# Designing a nanobody against a ChsH2 OB-fold domain

The target is the ChsH2 C-terminal OB-fold domain-containing protein from Steroidobacter denitrificans.

Target sequence: MKRRHIAPDLFEETSAGPRLVGGRNKTDGRVVFPLPGGSERELYERMLLGSKGTLWGWTVQRFRPGSPPYAGAGKDDFRPFVVGFLSIPDEVIVEGYIEAEPDTLRVGQPMELTTRVFSTNADGTEVTIYAFRPTI

Starting nanobody, numbered sequentially along the chain: QVQLVESGGGLVQAGGSLRLSCAASGSIFGILTMGWYRQAPGKQRELVATIFSNGNTMYADSVKGRFTISRDNAKNTVYLQMNSLKPEDTAVYYCRHGEIEGGRFISYWGQGTQVTVSS

Structure prediction before any mutation:
Amino acid sequence: MKRRHIAPDLFEETSAGPRLVGGRNKTDGRVVFPLPGGSERELYERMLLGSKGTLWGWTVQRFRPGSPPYAGAGKDDFRPFVVGFLSIPDEVIVEGYIEAEPDTLRVGQPMELTTRVFSTNADGTEVTIYAFRPTI
Amino acid sequence: QVQLVESGGGLVQAGGSLRLSCAASGSIFGILTMGWYRQAPGKQRELVATIFSNGNTMYADSVKGRFTISRDNAKNTVYLQMNSLKPEDTAVYYCRHGEIEGGRFISYWGQGTQVTVSS
């Protein structure tokens, strides 16, 4: 069993489940996600975000993204997926994958953080990313 | 690669209106979301409005009822109609196009356009 996160310092496994890695601005206390890198990193204290939120909006991605120019390589393995904006109370709005059938979603729906396999490498290594799913 | 150019900012009296435009060019495929963020001096960039590919919209509470996001897909342009402007709306406004590359959420940002609301 080989697993790794899609990016370092994006989310973190804890004994109570996964948590997103964000930042709290040292000057005004505002919370951001993801934790900024580079020259802006020093403006923030690293923090783990809340794991529950409410759904503000979503969309279904029905075409393979990020293929410039899309040369018609359209693989039969592409599957539509759901992306949404989640409000984490008193913290931040986060864009993330939604683990639910889109026709069952509603604005304001309670959601909780989880993880999903994004891809599996040829050597069997699973690459994981954060996601959200309905709590009810 | 996506390039975003904002326009329509400027100086306006409180209670006035402005319309921001964001024209997108380059390799624009599979755009997931389009939206506007703003940043006042010393503050973090905050979400103002988002429009999803399915046409649904989302607004920050501070601008609901005053701002309207829309898009013209034929021109690859997103608009922000800002009415009943307040001094608190003073900020640099950035256009954002969001998409997914290699499983990660990628943001493309414009250079920003200044909006200044005088009292």
């Amino acid at each position: 069993m080989k697993r790794r996160h899609i990016a370092p310092d994006l989310f973190e496994e804890t004994s109570a489940g996964p948590r997103l890695v964000g930042g709290r601005n040292k000057t005004d206390g505002r919370v951001v996600f993801p934790l900024p890198g580079g020259s802006e990193r020093e403006l923030y204290e690293r923090m783990l975000l809340g794991s529950k939120g409410t759904l503000w909006g979503w969309t279904v991605q029905r075409f393979r993204p990020g293929s410039p120019p899309y040369a018609g390589a359209g693989k039969d393995d592409f599957r539509p997926f759901v992306v949404g904006f989640l409000s984490i109370p008193d913290e931040v709005i986060v864009e993330g994958y939604i683990e639910a059938e889109p026709d069952t979603l509603r604005v304001g729906q309670p959601m909780e953080l989880t993880t999903r396999v994004f891809s599996t490498n040829a050597d069997g290594t699973e690459v994981t990313i954060y996601a959200f799913r309905p709590t009810i | 690669q996506v390039q975003l150019v904002e326009s329509g900012g400027g100086l306006v009296q409180a209670g006035g209106s402005l319309r921001l435009s964001c024209a997108a060019s380059g390799s624009i495929f599979g755009i997931l979301t389009m939206g506007w963020y703003r940043q006042a001096p010393g503050k973090q960039r905050e979400l103002v409005a988002t429009i999803f590919s399915n046409g649904n919209t989302m607004y920050a509470d501070s601008v609901k009822g005053r701002f309207t996001i829309s898009r013209d897909n034929a021109k690859n342009t997103v608009y922000l109609q800002m009415n009943s402007l307040k001094p608190e709306d003073t900020a640099v406004y950035y256009c954002r196009h969001g998409e997914i590359e290699g499983g990660r959420f990628i943001s493309y940002w414009g250079q920003g356009t200044q909006v200044t609301v005088s009292s």

All structures and binding outcomes here are computed predictions, not measurements.

## Round 1: F52L and R104K

The binder's F52, in CDR2, lies against target strand residues G57, W58, T59 and F85, while its R104, in CDR3, rests on the target's I6 and A7. Replacing them with leucine and lysine is predicted to be harmless but no gain, so the starting design remains the parent sequence. L52 keeps the same partners, and K104 reaches only I6. The patch under position 52 apparently does not require an aromatic ring.

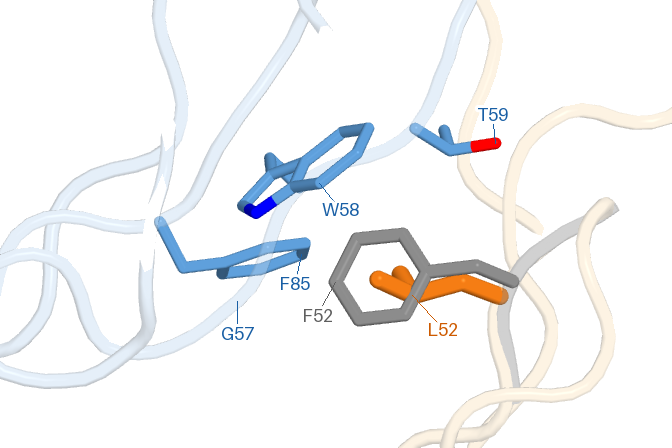
F52L beside target G57, W58, T59 and F85, with the old side chain gray, the new one orange and target residues blue. The close-ups each come from a single predicted structure, whose polar contacts are dashed; the text goes by what most predictions agree on, which may be fewer bonds.

## Round 2: G30K and F52M

The binder's G30, in CDR1, only grazes target Q61. It becomes lysine, while F52 becomes methionine. Predicted binding is essentially unchanged, and the parent sequence stays. K30 reaches target F63, and M52 covers the same patch as phenylalanine, again suggesting that another sizeable nonpolar side chain can serve there.

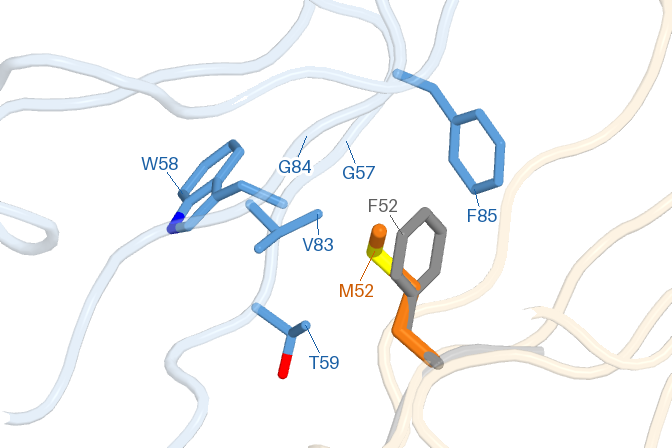
F52M with target G57, W58, T59, V83 and F85.

## Round 3: S53G and R96P

The binder's S53, in CDR2, hydrogen-bonds to target T59, and its R96, at the base of CDR3, forms a salt bridge with target E95. Glycine and proline at these positions are predicted to diminish binding sharply, and neither is kept. The model finds no reliable binding arrangement. Both polar interactions lose their side chains, and proline may also distort the backbone, so the cause cannot be assigned to one replacement.

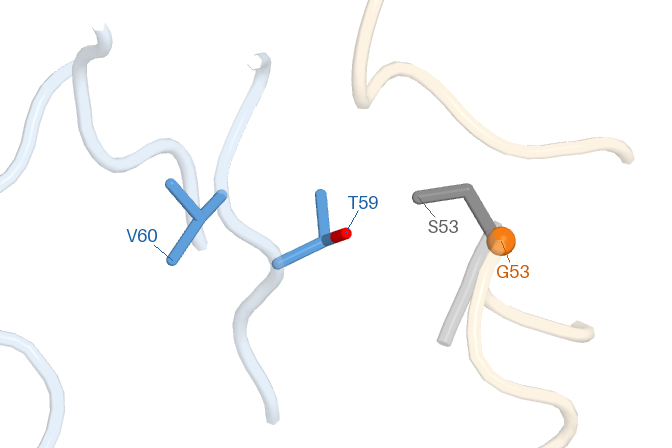
S53G, overlaid on the parent's pose, near target T59 and V60.

## Round 4: T33S and M58L

In the binder, CDR1 residue T33 makes only marginal contact with target F85 and E95, and CDR2 residue M58 sits against target W56 and F85. Serine and leucine together are predicted to boost binding greatly, and this design becomes the parent sequence.

The nanobody shifts on the target. S33 hydrogen-bonds to target E95, and L58 lies along target W56, G57 and W58. The binder's framework Q44 trades its hydrogen bond to target Y44 for bonds to the backbone of target G29 and V31. Losing threonine's methyl may let the hydroxyl approach the carboxylate, while leucine may fit the tryptophan-bearing strand better. Neither replacement is tested alone.

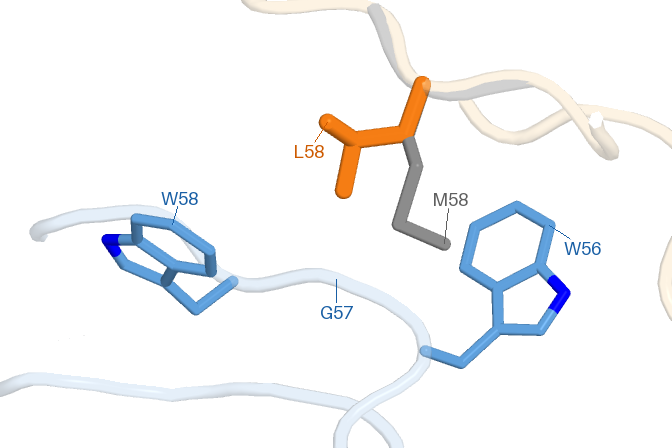
M58L with target W56, G57 and W58, the earlier binder overlaid on the new pose.

## Round 5: G103I and F105Q

In the binder's CDR3, G103 makes a backbone hydrogen bond to target Y97, and F105 covers target V83, E95, G96 and Y97. Isoleucine and glutamine here are predicted to be harmful and are dropped. The pose moves, with I103 meeting target I6, A71 and F118. Q105 contacts target I6, I129 and Y130, and hydrogen-bonds to the Y130 backbone. These new contacts probably fail to make up for leaving the target's E95–Y97 strand.

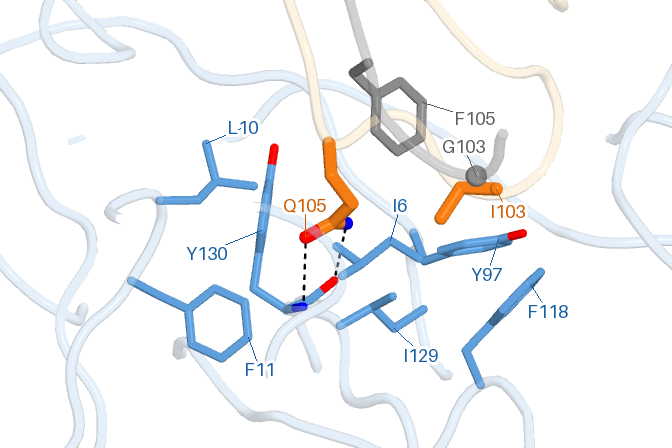
F105Q and G103I near target I6, Y97, F118, I129 and Y130.

## Round 6: S53N and R96P

In the current parent sequence, S53 hydrogen-bonds to target Q61, and R96 still pairs with target E95. Introducing asparagine and proline is predicted to be very harmful, so the parent sequence stands. No dependable pose emerges. R96P is shared with round 3, which casts suspicion on the lost salt bridge or the constrained backbone.

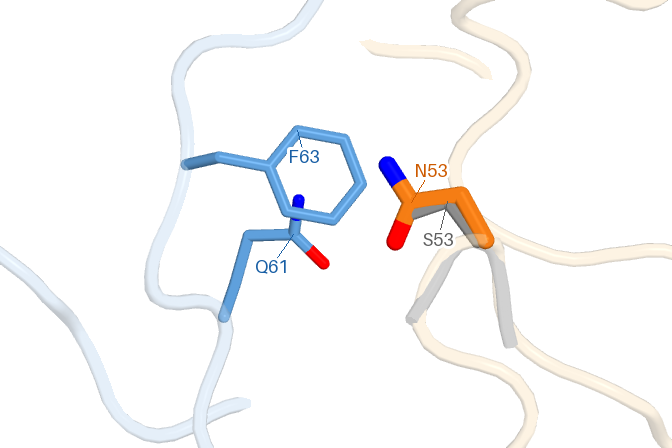
S53N, overlaid on the parent's pose, near target Q61 and F63.

## Round 7: S53M and R96M

The same binder residues, partners of target Q61 and E95, both become methionine. Predicted binding is greatly diminished, and the pair is discarded. Neither methionine holds a stable contact with the target. Since no proline is involved, the loss of polar pairing may be enough to explain the result.

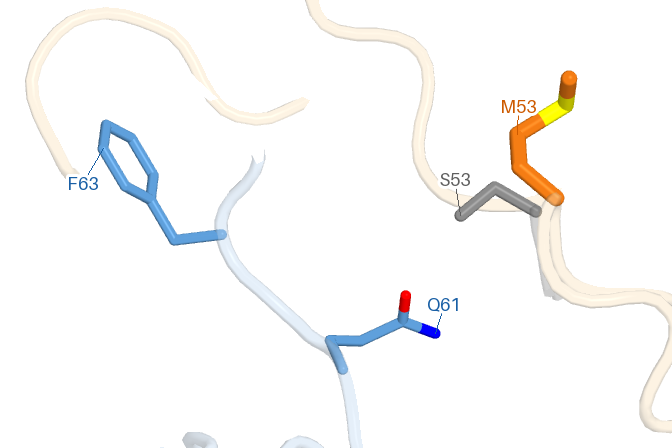
S53M near target Q61 and F63.

## Round 8: G102Y and F105Y

The binder's G102, in CDR3, skims target I6, P69 and F118, while F105 sits on target V83 and the E95–Y97 strand. Tyrosine at both positions is predicted to diminish binding severely, and the parent sequence is retained. The complex has no trustworthy pose to inspect. A ring at 102 could crowd the loop, or the added hydroxyl at 105 could lack room.

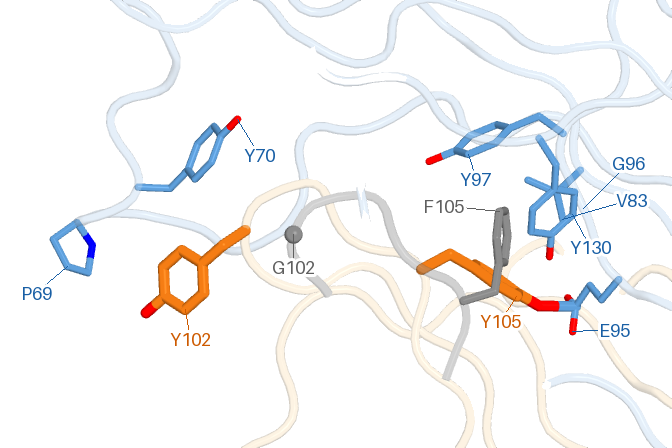
F105Y and G102Y near target P69, Y70, V83, E95, G96, Y97 and Y130.

## Round 9: I100R and F105Y

The binder's I100, in CDR3, nestles among target P65, Y70, F81 and Y97. It becomes arginine, alongside another F105Y. This combination is predicted to be highly harmful and is set aside. Again the model cannot place the binder with confidence. A charge is likely a poor match for that cluster of rings, though the recurring F105Y may also be responsible.

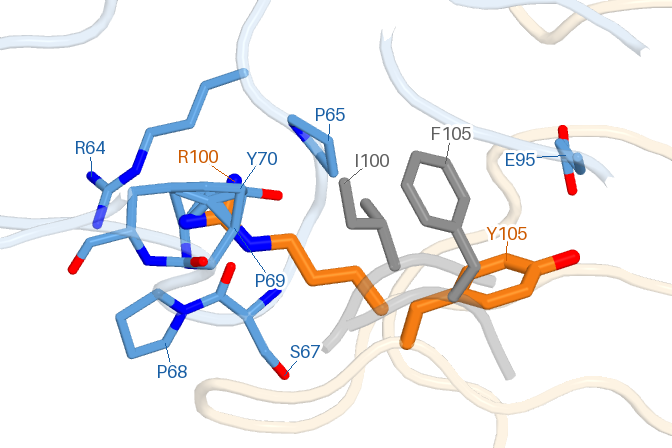
F105Y and I100R, overlaid on the parent's pose, near target R64, P65, P69, Y70 and E95.

## Round 10: F29S and S53N

The binder's F29, in CDR1, leans on target loop residue S67, and S53 bonds to target Q61. Serine at 29 with asparagine at 53 is predicted to be helpful, and both enter the parent sequence.

S29 hardly reaches S67, while N53 preserves the hydrogen bond to Q61. The contacts do not clearly explain the gain, although removing a large hydrophobic ring from beside a polar loop residue may help. Because S53N is accommodated here, R96P is the likelier cause of the loss in round 6.

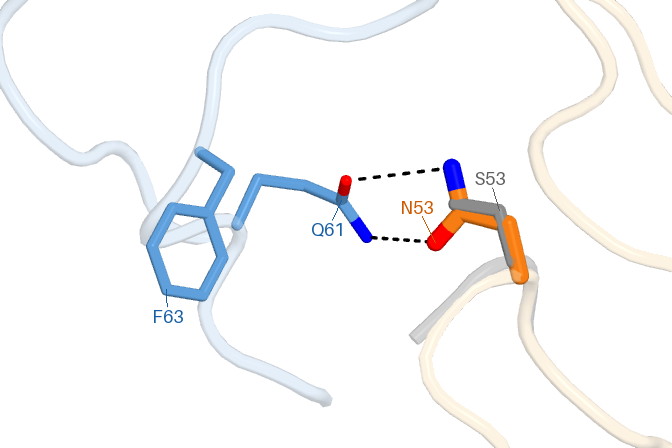
S53N beside target Q61 and F63.

## Round 11: L32R and G102Y

The binder's L32, in CDR1, fits against target Q61, V83 and E95, and G102 brushes target I6 and F118. Arginine and tyrosine are predicted to diminish binding substantially, and neither is carried forward. R32 only grazes Q61, and Y102 meets target P68. The binder also loses the S33 bond to target E95 and the I100 contact with target Y97. Despite the nearby glutamate, position 32 seems better suited to compact nonpolar packing, but G102Y may share the blame.

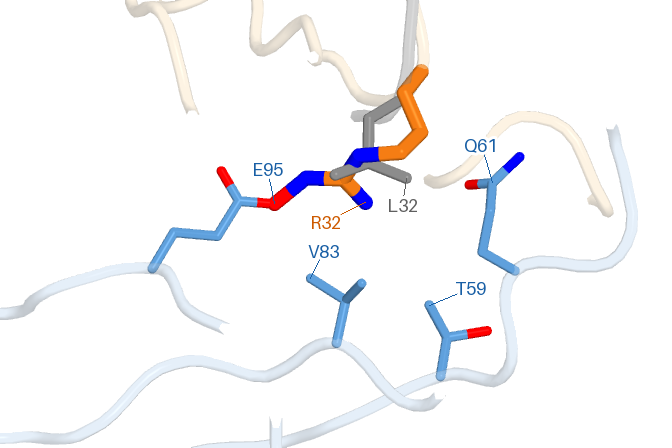
L32R near target T59, Q61, V83 and E95.

## Round 12: T50Q and N56L

In the binder's CDR2, T50 touches target W56 and F85, and N56 hydrogen-bonds to target T59. Glutamine and leucine are predicted to be strongly harmful, leaving the parent sequence in place. Q50 retains only F85, and L56 just skims target W58. The binder's S33 and N54 also lose hydrogen bonds, to target E95 and the V60 backbone respectively. Leucine cannot replace an amide's bonding, and glutamine may be too long for the space beside the aromatic rings.

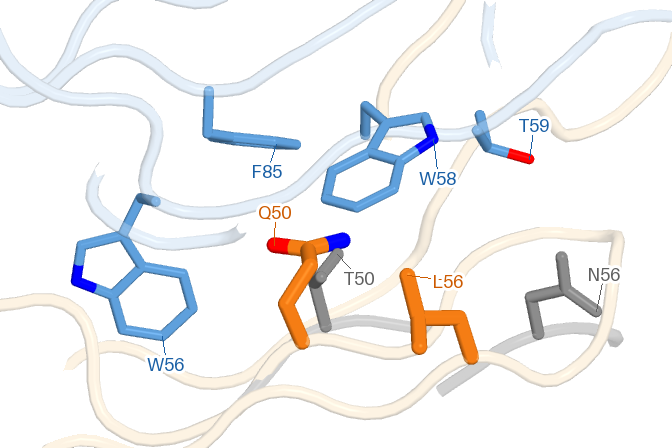
T50Q and N56L with target W56, W58, T59 and F85.

## Round 13: E99R and I106L

Neither E99 nor I106, both in the binder's CDR3, has a persistent target contact. Their replacement by arginine and leucine is predicted to diminish binding greatly, and the variant is dropped. The new residues also stay clear of the target, yet the binder's T50 and L58 lose contact with target W56 and W58 respectively. Direct contacts offer no explanation; a change in loop shape or charge is possible.

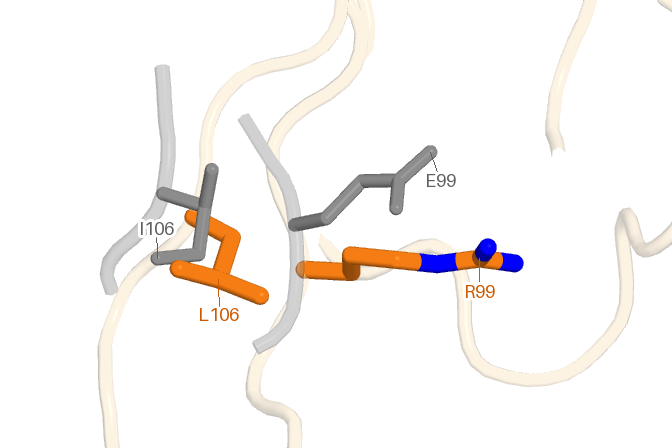
E99R and I106L, with no target residue close enough to draw.

## Round 14: Y59N and F105W

The binder's Y59, in CDR2, lightly touches target W56, while F105 occupies its site over target V83 and E95–Y97. With asparagine and tryptophan, the predicted effect is very harmful, so the parent sequence holds. N59 remains peripheral. W105 keeps target V83, E95 and G96 but exchanges Y97 for Y130, and the binder's G103 loses its backbone bond to Y97. The larger ring may push CDR3 away from that residue.

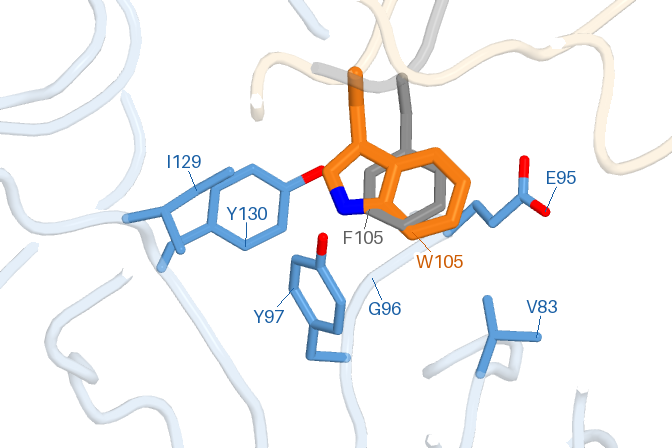
F105W among target V83, E95, G96, Y97, I129 and Y130.

## Round 15: F52S and E101I

The binder's F52 now spans target W58, T59 and F85, whereas E101, in CDR3, has no lasting partner. Serine and isoleucine are predicted to diminish binding and are not adopted. S52 reaches only T59, I101 makes no stable contact, and the binder's S33 loses its bond to target E95. Serine is probably too small to cover the patch that leucine and methionine could fill.

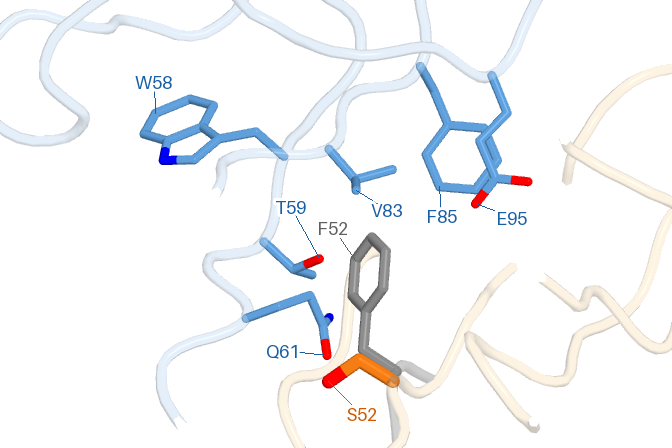
F52S near target W58, T59, Q61, V83, F85 and E95.

## The final design: F29S, T33S, S53N and M58L

The best design is the parent sequence from round 10. It is predicted to bind far better than the start, with a confidently modelled interface.

Final sequence: QVQLVESGGGLVQAGGSLRLSCAASGSISGILSMGWYRQAPGKQRELVATIFNNGNTLYADSVKGRFTISRDNAKNTVYLQMNSLKPEDTAVYYCRHGEIEGGRFISYWGQGTQVTVSS

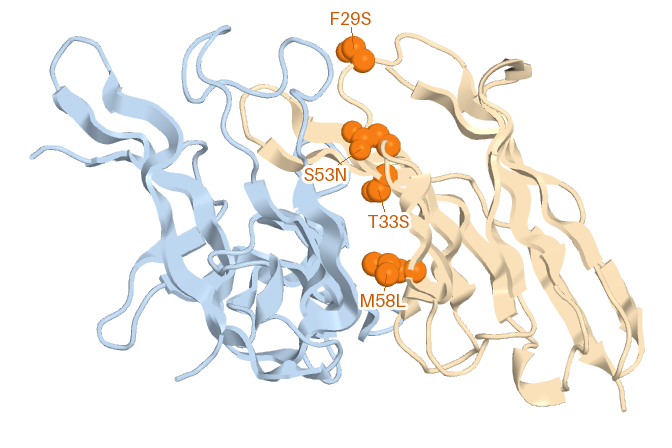
The final complex, with the target pale blue, the binder pale orange and side chains that differ from the start as orange spheres.

## What the target wants from a binder

The predictions favor nonpolar coverage of the target's strands, bordered by well-placed polar groups. The target's W56–T59 stretch and F85 suit binder L47, T50, L58 and a sizeable hydrophobic residue at 52. Target V83 is covered by binder L32 and F105, and target Y97 by binder I100, F105 and the G103 backbone.

Target E95 is best served by binder R96 and S33. Target T59, V60 and Q61 suit the hydrogen-bonding amides of binder N53, N54 and N56, while binder Q44 holds the backbone of target G29 and V31.

Because the replacements come in pairs, individual attributions remain tentative. Every variant altering binder R96, F105, G102 or G103 is predicted to lose binding. The predictions also argue against arginine at binder positions 32 and 100, a small polar residue at 52, and T50Q with N56L. Even CDR3 positions that do not touch the target deserve caution.